Substitutions in a nanobody against a cyanobacterial DUF5331 protein

The site on this DUF5331 domain-containing protein from Cyanophyceae posed a problem of mixed chemistry. Its helices, loops and strands put charged and amide side chains close to aromatic and aliphatic ones, and a binder had to cover the greasy parts without stranding polar groups away from water. All structures and binding effects here came from computation, and none was measured.

Target sequence: MGEYLLHQLTFFKMQFEQELEKLKNDLKEKWIDHCQRNKDWICQYMSDKNLWISTGEDVEQSLVENNPDEVFSKWDPSRPDSNFVIGVISSFDTEVQALLRFAMGLSKNPNIIIYSLGLHFDPFLEIARRELNGQQQATLLPATSELDDIREQIKLQNGEIT

Starting nanobody: QVQLVESGGGLVQAGGSLRLSCAASGSTGIFVSMGWYRQAPGKQRELVATITSGGSTTYADSVKGRFTISRDNAKNTVYLQMNSLKPEDTAVYYCRHLEIRLRLLDGYWGQGTQVTVSS

Computed backbone of the complex, before any changes:
Amino acid sequence: MGEYLLHQLTFFKMQFEQELEKLKNDLKEKWIDHCQRNKDWICQYMSDKNLWISTGEDVEQSLVENNPDEVFSKWDPSRPDSNFVIGVISSFDTEVQALLRFAMGLSKNPNIIIYSLGLHFDPFLEIARRELNGQQQATLLPATSELDDIREQIKLQNGEIT
Amino acid sequence: QVQLVESGGGLVQAGGSLRLSCAASGSTGIFVSMGWYRQAPGKQRELVATITSGGSTTYADSVKGRFTISRDNAKNTVYLQMNSLKPEDTAVYYCRHLEIRLRLLDGYWGQGTQVTVSS
């Protein structure tokens, strides 16, 4: 009897952890996409207001070796302020809102909330990784980036952008 | 905003050579990579060659040994020397420039230059 209940609890824990991990991965992708679409003003605002938080990540050696101009060797991996991130992601969708409420029920500290959501990483370093890996693999095109370029060319042809 | 001025395209007989140039102006960031891509009618755009700020180069298998990418850092200009040209090299060739400004990787495309290799 007790052995049966332990197996049931173990199965439910595993199912919950798998679903939670899926939601965190989906949130991570939404956050990266948001940062990519809004990179100019987010980076300027974080710099102007001194709202960067160091993540303590390592920059991979291949990026440094390919670009010895000190861009990557002096890159201090950093992310936007936790309250900014919470404010932005709260507007994404109902799944993110539910995940955020769950994390906020566990802690009032914004930094701990961001840690628990899996968002304590430099999204702009990750965006750069994805773009540069796309160059190394010519057949792997960033679909969003390519589509955005095509849409921009169409707008220029139609006189929609000056 | 970065402007890319491409030159050196045209019509050439098979076995001939062309040298493409791409000059970048208006750069406000730190140079990361420049390269050449090509697109033949009805095909996807493909990487031809890249050169990083550290001088590392990458080539598509189809052009290794025939094409050479180089860069003049003082002129912010990348070159593609294309030797032993074949009809299958016929395409529009695009320059791409990547730089980092304010923690942003920005990418720019040239307008493209036609290379036509006749048999």

Numbering runs sequentially along each chain, with no antibody scheme. Each round changed the parent, meaning the best design up to that point.

Round 1 changed T to V at position 58 in the binder's CDR2. The starting design had no reliably modelled binding position, so the threonine had no assignable contacts. Compared with the parent, the substitution was predicted to reduce affinity. The variant was no easier to place, leaving the cost of losing the hydroxyl unexplained.

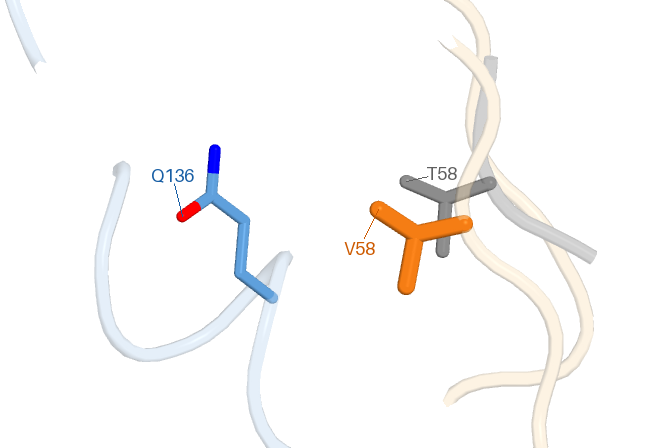
T to V at position 58 near target Q136, with the old side chain gray, the new one orange and target residues blue. These views use one predicted model apiece and draw its polar contacts as dashes; some don't hold up in repeat predictions, and the text doesn't count them.

Round 2 changed S to T at position 53, also in CDR2, where the serine's partners were unknown. Adding this methyl group disfavored binding in the model. The pose remained uncertain, and the serine stayed.

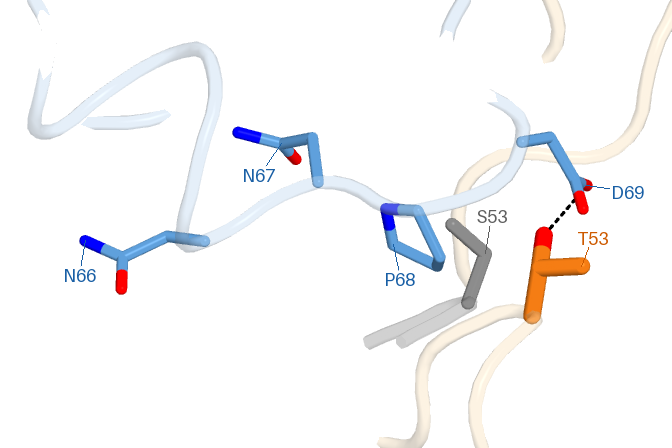
S to T at position 53, with target N66, N67, P68 and D69.

Round 3 changed I to L at position 100, a CDR3 residue with no established contacts. Moving the side chain's branch point yielded a looser predicted binder, again without a trustworthy pose to explain it.

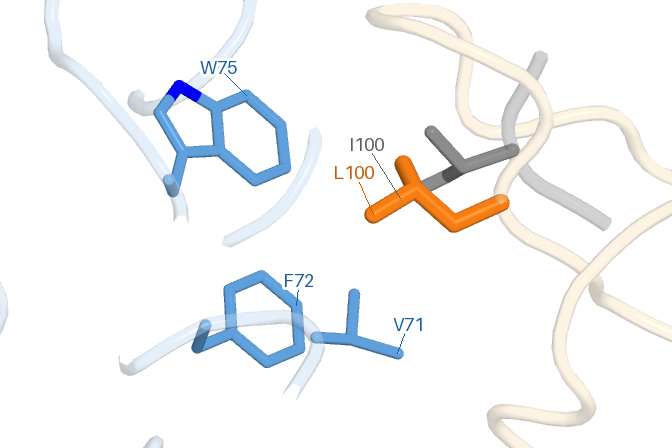
I to L at position 100, with target V71, F72 and W75.

Round 4 changed L to Y at position 102 in CDR3, where the leucine had no known partner. The predicted call was reduced binding. The aromatic ring did not settle the complex, and the leucine was kept.

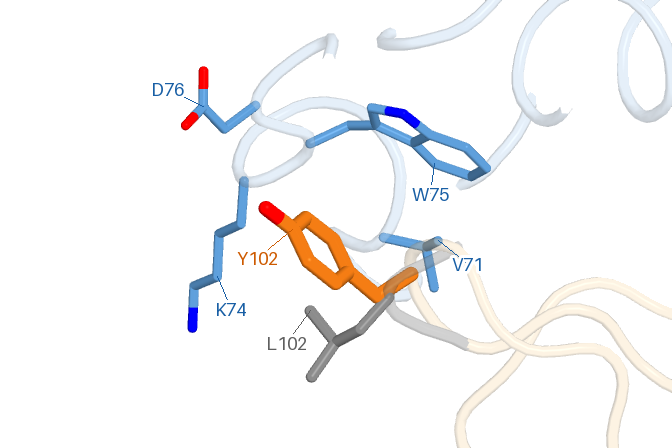
L to Y at position 102, with the old binder laid onto the new pose beside target V71, K74, W75 and D76.

Round 5 changed R to F at position 103 in CDR3, whose contacts were likewise undefined. Relative to the parent, computed affinity was lowered. A positive charge was gone, but with the pose unresolved, no particular interaction could be blamed.

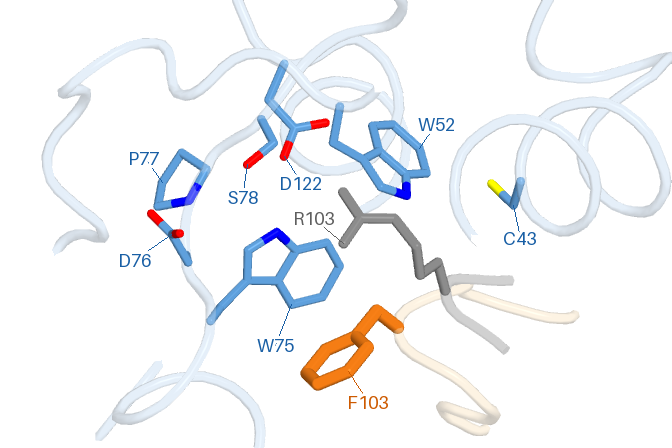
R to F at position 103, with target residues including W52, W75 and D122.

Round 6 changed L to Q at position 98, another CDR3 residue without assignable partners. The substitution was predicted to weaken affinity. The more polar variant could not be placed with confidence either.

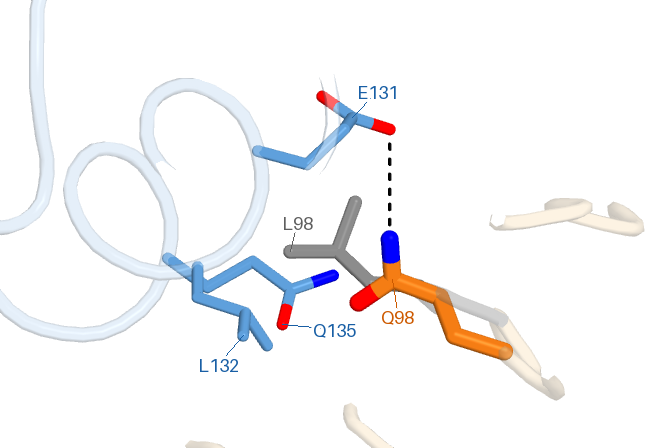
L to Q at position 98, with target E131, L132 and Q135.

Round 7 changed L to F at position 105 in CDR3, where the leucine's contacts were unknown. The larger side chain disfavored modelled binding and gave no dependable pose. The starting sequence remained the parent.

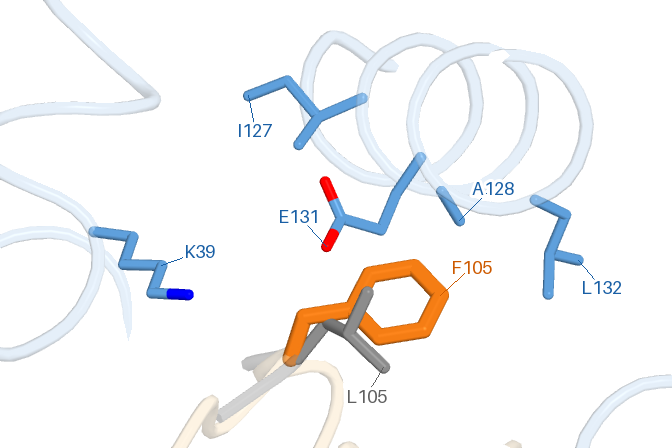
L to F at position 105, with target K39, I127, A128, E131 and L132.

Round 8 changed F to M at position 31 in CDR1, where the phenylalanine had no defined contacts. This yielded a tighter predicted binder, which became the parent. The complex now had a credible pose, although the methionine only grazed target N67 and D69. Such light contact hardly explained the gain. Perhaps a flexible chain let the loop settle more easily than a rigid ring had.

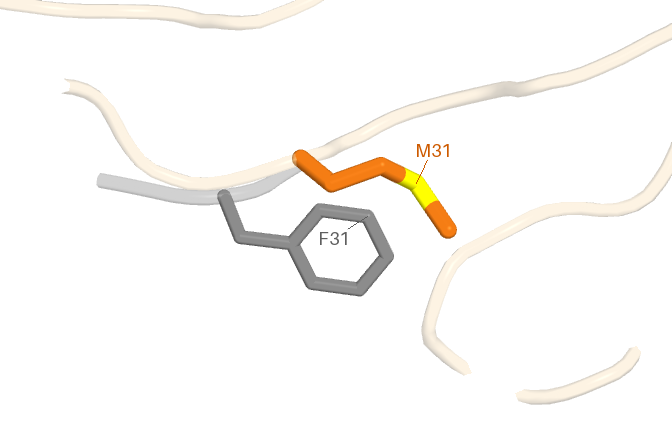
F to M at position 31, with no target residue close enough to be drawn.

Round 9 changed D to S at position 106 in CDR3. The aspartate formed a salt bridge with target K39 while sitting near the like charge of target D40. The predicted call was a large loss of binding, and the variant was dropped. Its pose became unreliable, suggesting that pairing with the lysine mattered more than any relief from repulsion.

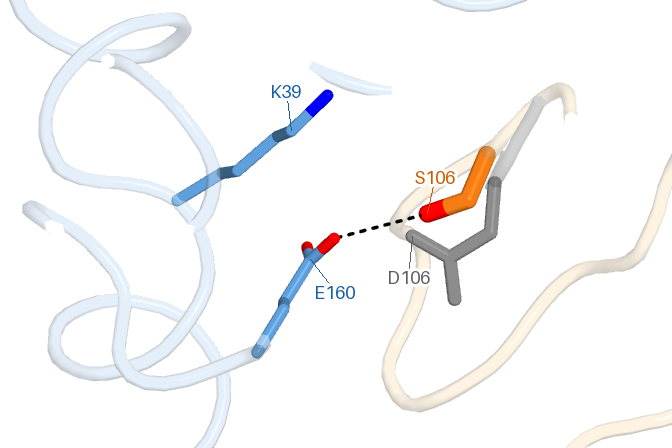
D to S at position 106, with target K39 and E160.

Round 10 changed V to M at position 32 in CDR1. The valine lay against target N67 and L132, and its backbone hydrogen-bonded to N67. Computed affinity was sharply lowered, so the valine stayed. No convincing pose survived. The longer chain may have been too much for a space that suited compact valine, displacing the backbone bond as well.

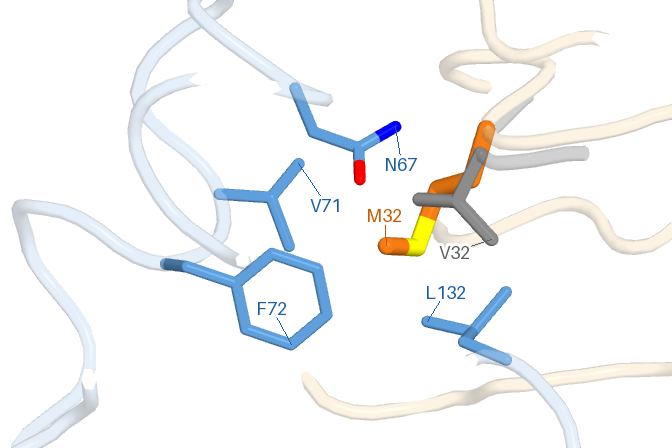
V to M at position 32, with the variant laid onto the earlier design's pose beside target N67, V71, F72 and L132.

Round 11 changed S to R at position 33 in CDR1, where the serine just brushed target L132. The substitution was predicted to reduce affinity and was discarded. The binder again lost its defined position, possibly because a long, charged side chain had no room beside that leucine.

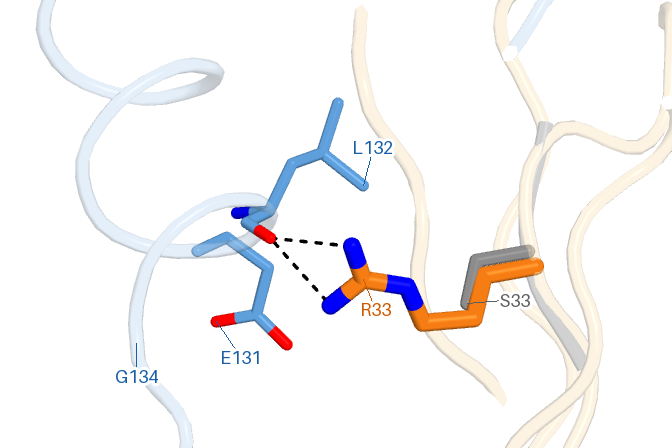
S to R at position 33, with target E131, L132 and G134.

Round 12 changed L to I at position 104 in CDR3, where the leucine rested against target K39 and C43. The substitution favored binding in the model and was carried forward. Isoleucine touched the same residues, so the contacts offered no clear reason. Branching nearer the backbone may have improved the fit or steadied the loop.

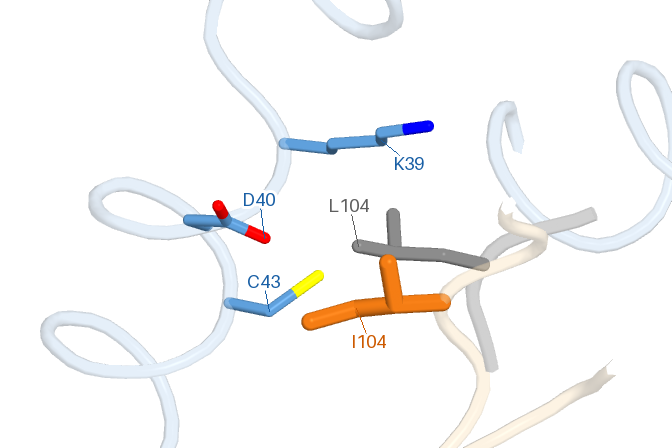
L to I at position 104, with target K39, D40 and C43.

Round 13 changed L to Q at position 102, where the leucine made no lasting contact with the target. This yielded a tighter predicted binder and a new parent. Glutamine found no steady partner either. A polar amide may suit an exposed position better than leucine or the tyrosine of round 4, though that round used a different parent.

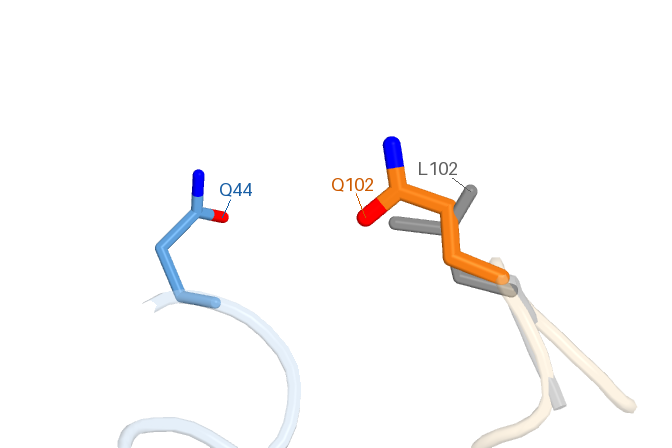
L to Q at position 102, with target Q44.

Round 14 changed T to V at position 58 on the current parent, in which the threonine leaned on target Q136. The predicted call was enhanced binding, and the valine was kept. The pose shifted, bringing valine against target T139, whose methyl group plausibly suited a nonpolar neighbor. The same substitution had lost in round 1, so its value apparently depended on the rest of the binder, perhaps on having a settled pose.

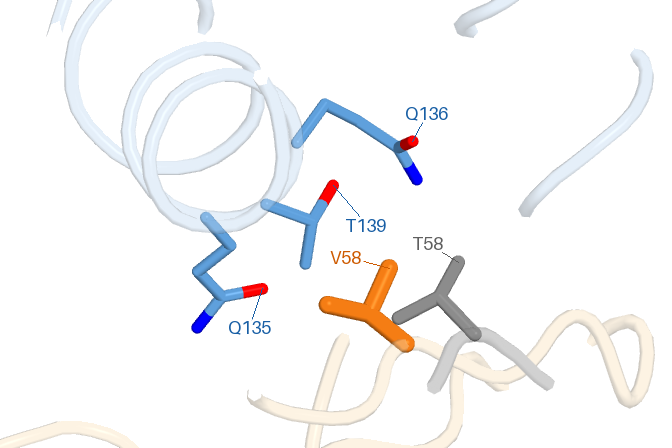
T to V at position 58, with target Q135, Q136 and T139.

Round 15 changed S to H at position 53, where the serine hydrogen-bonded to target N67 and D69. Relative to the parent, computed affinity fell steeply, and the variant was dropped. Histidine lay against target P68 instead, and the pose moved. Binder G54 lost its backbone hydrogen bond with target N66, binder I30 slid from target D69 to P68, and binder L47 moved from target Q135 to A138. Binder R96 also came near the like charge of target R151. Since threonine had also lost here, the likeliest reading was that this loop needed a very small hydrogen-bonding side chain.

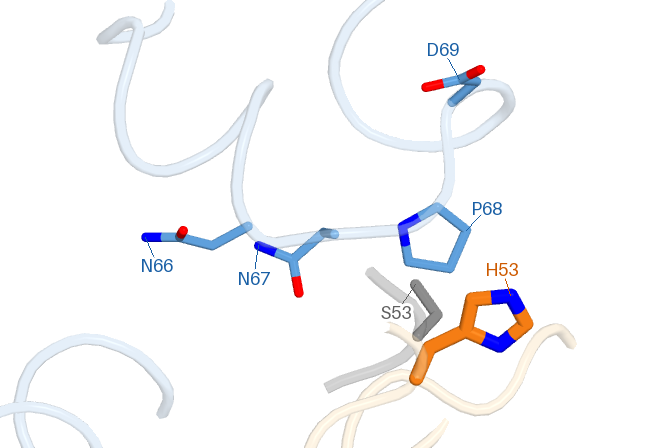
S to H at position 53, with target N66, N67, P68 and D69.

Round 16 changed R to D at position 96, at the base of CDR3, where the arginine formed a salt bridge with target E131. The substitution was predicted to reduce affinity greatly and was rejected. Aspartate made only faint contact with target Q135, and binder S53 lost its hydrogen bond to target D69. A short acid could not replace the ion pair, and its loss probably disturbed the wider interface.

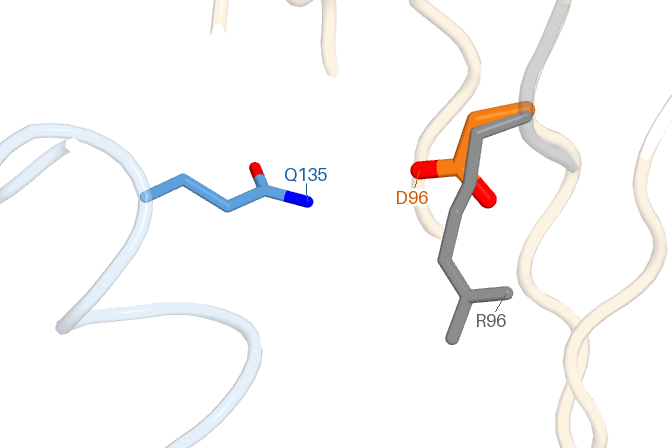
R to D at position 96, with the old binder laid onto the new pose beside target Q135.

The best design overall came from round 14 and combined F to M at position 31, L to I at 104, L to Q at 102 and T to V at 58. Its predicted binding was far better than the start's, and its interface was modelled with confidence.

Final nanobody: QVQLVESGGGLVQAGGSLRLSCAASGSTGIMVSMGWYRQAPGKQRELVATITSGGSTVYADSVKGRFTISRDNAKNTVYLQMNSLKPEDTAVYYCRHLEIRQRILDGYWGQGTQVTVSS

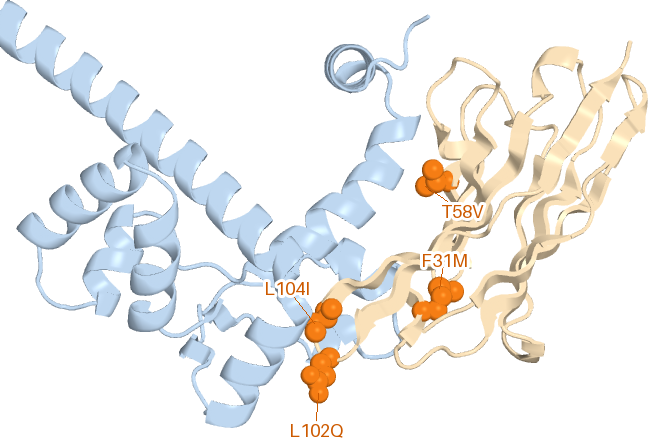
The whole final complex, with the target pale blue, the binder pale orange and side chains that differ from the start as orange spheres.

The predictions favored matched charges: binder R96 with target E131, and binder D106 with target K39. Binder R101 and R103 added salt bridges to target D40 and D122, respectively. Against the target loop from N66 to D69, the models preferred small binder residues, with compact V32, hydrogen-bonding S53, and further bonds from T52 and the G54 backbone. Binder S33 hydrogen-bonded to target Q135, against which binder L47 and T50 also rested.

The modelled packing came largely from CDR3. Binder I100 covered target V71, F72 and W75, binder R103 lay along target C43, W52, W75 and F124, and binder L98 and L105 met target E131. Substitutions at these positions all lost, but without reliable poses, so they gave weaker guidance. Elsewhere the predictions favored branched aliphatic residues at binder positions 104 and 58, methionine over phenylalanine at 31, and a polar amide at 102. They argued most clearly against removing the charge at 106, reversing it at 96, or adding bulk at 32, 33 or 53.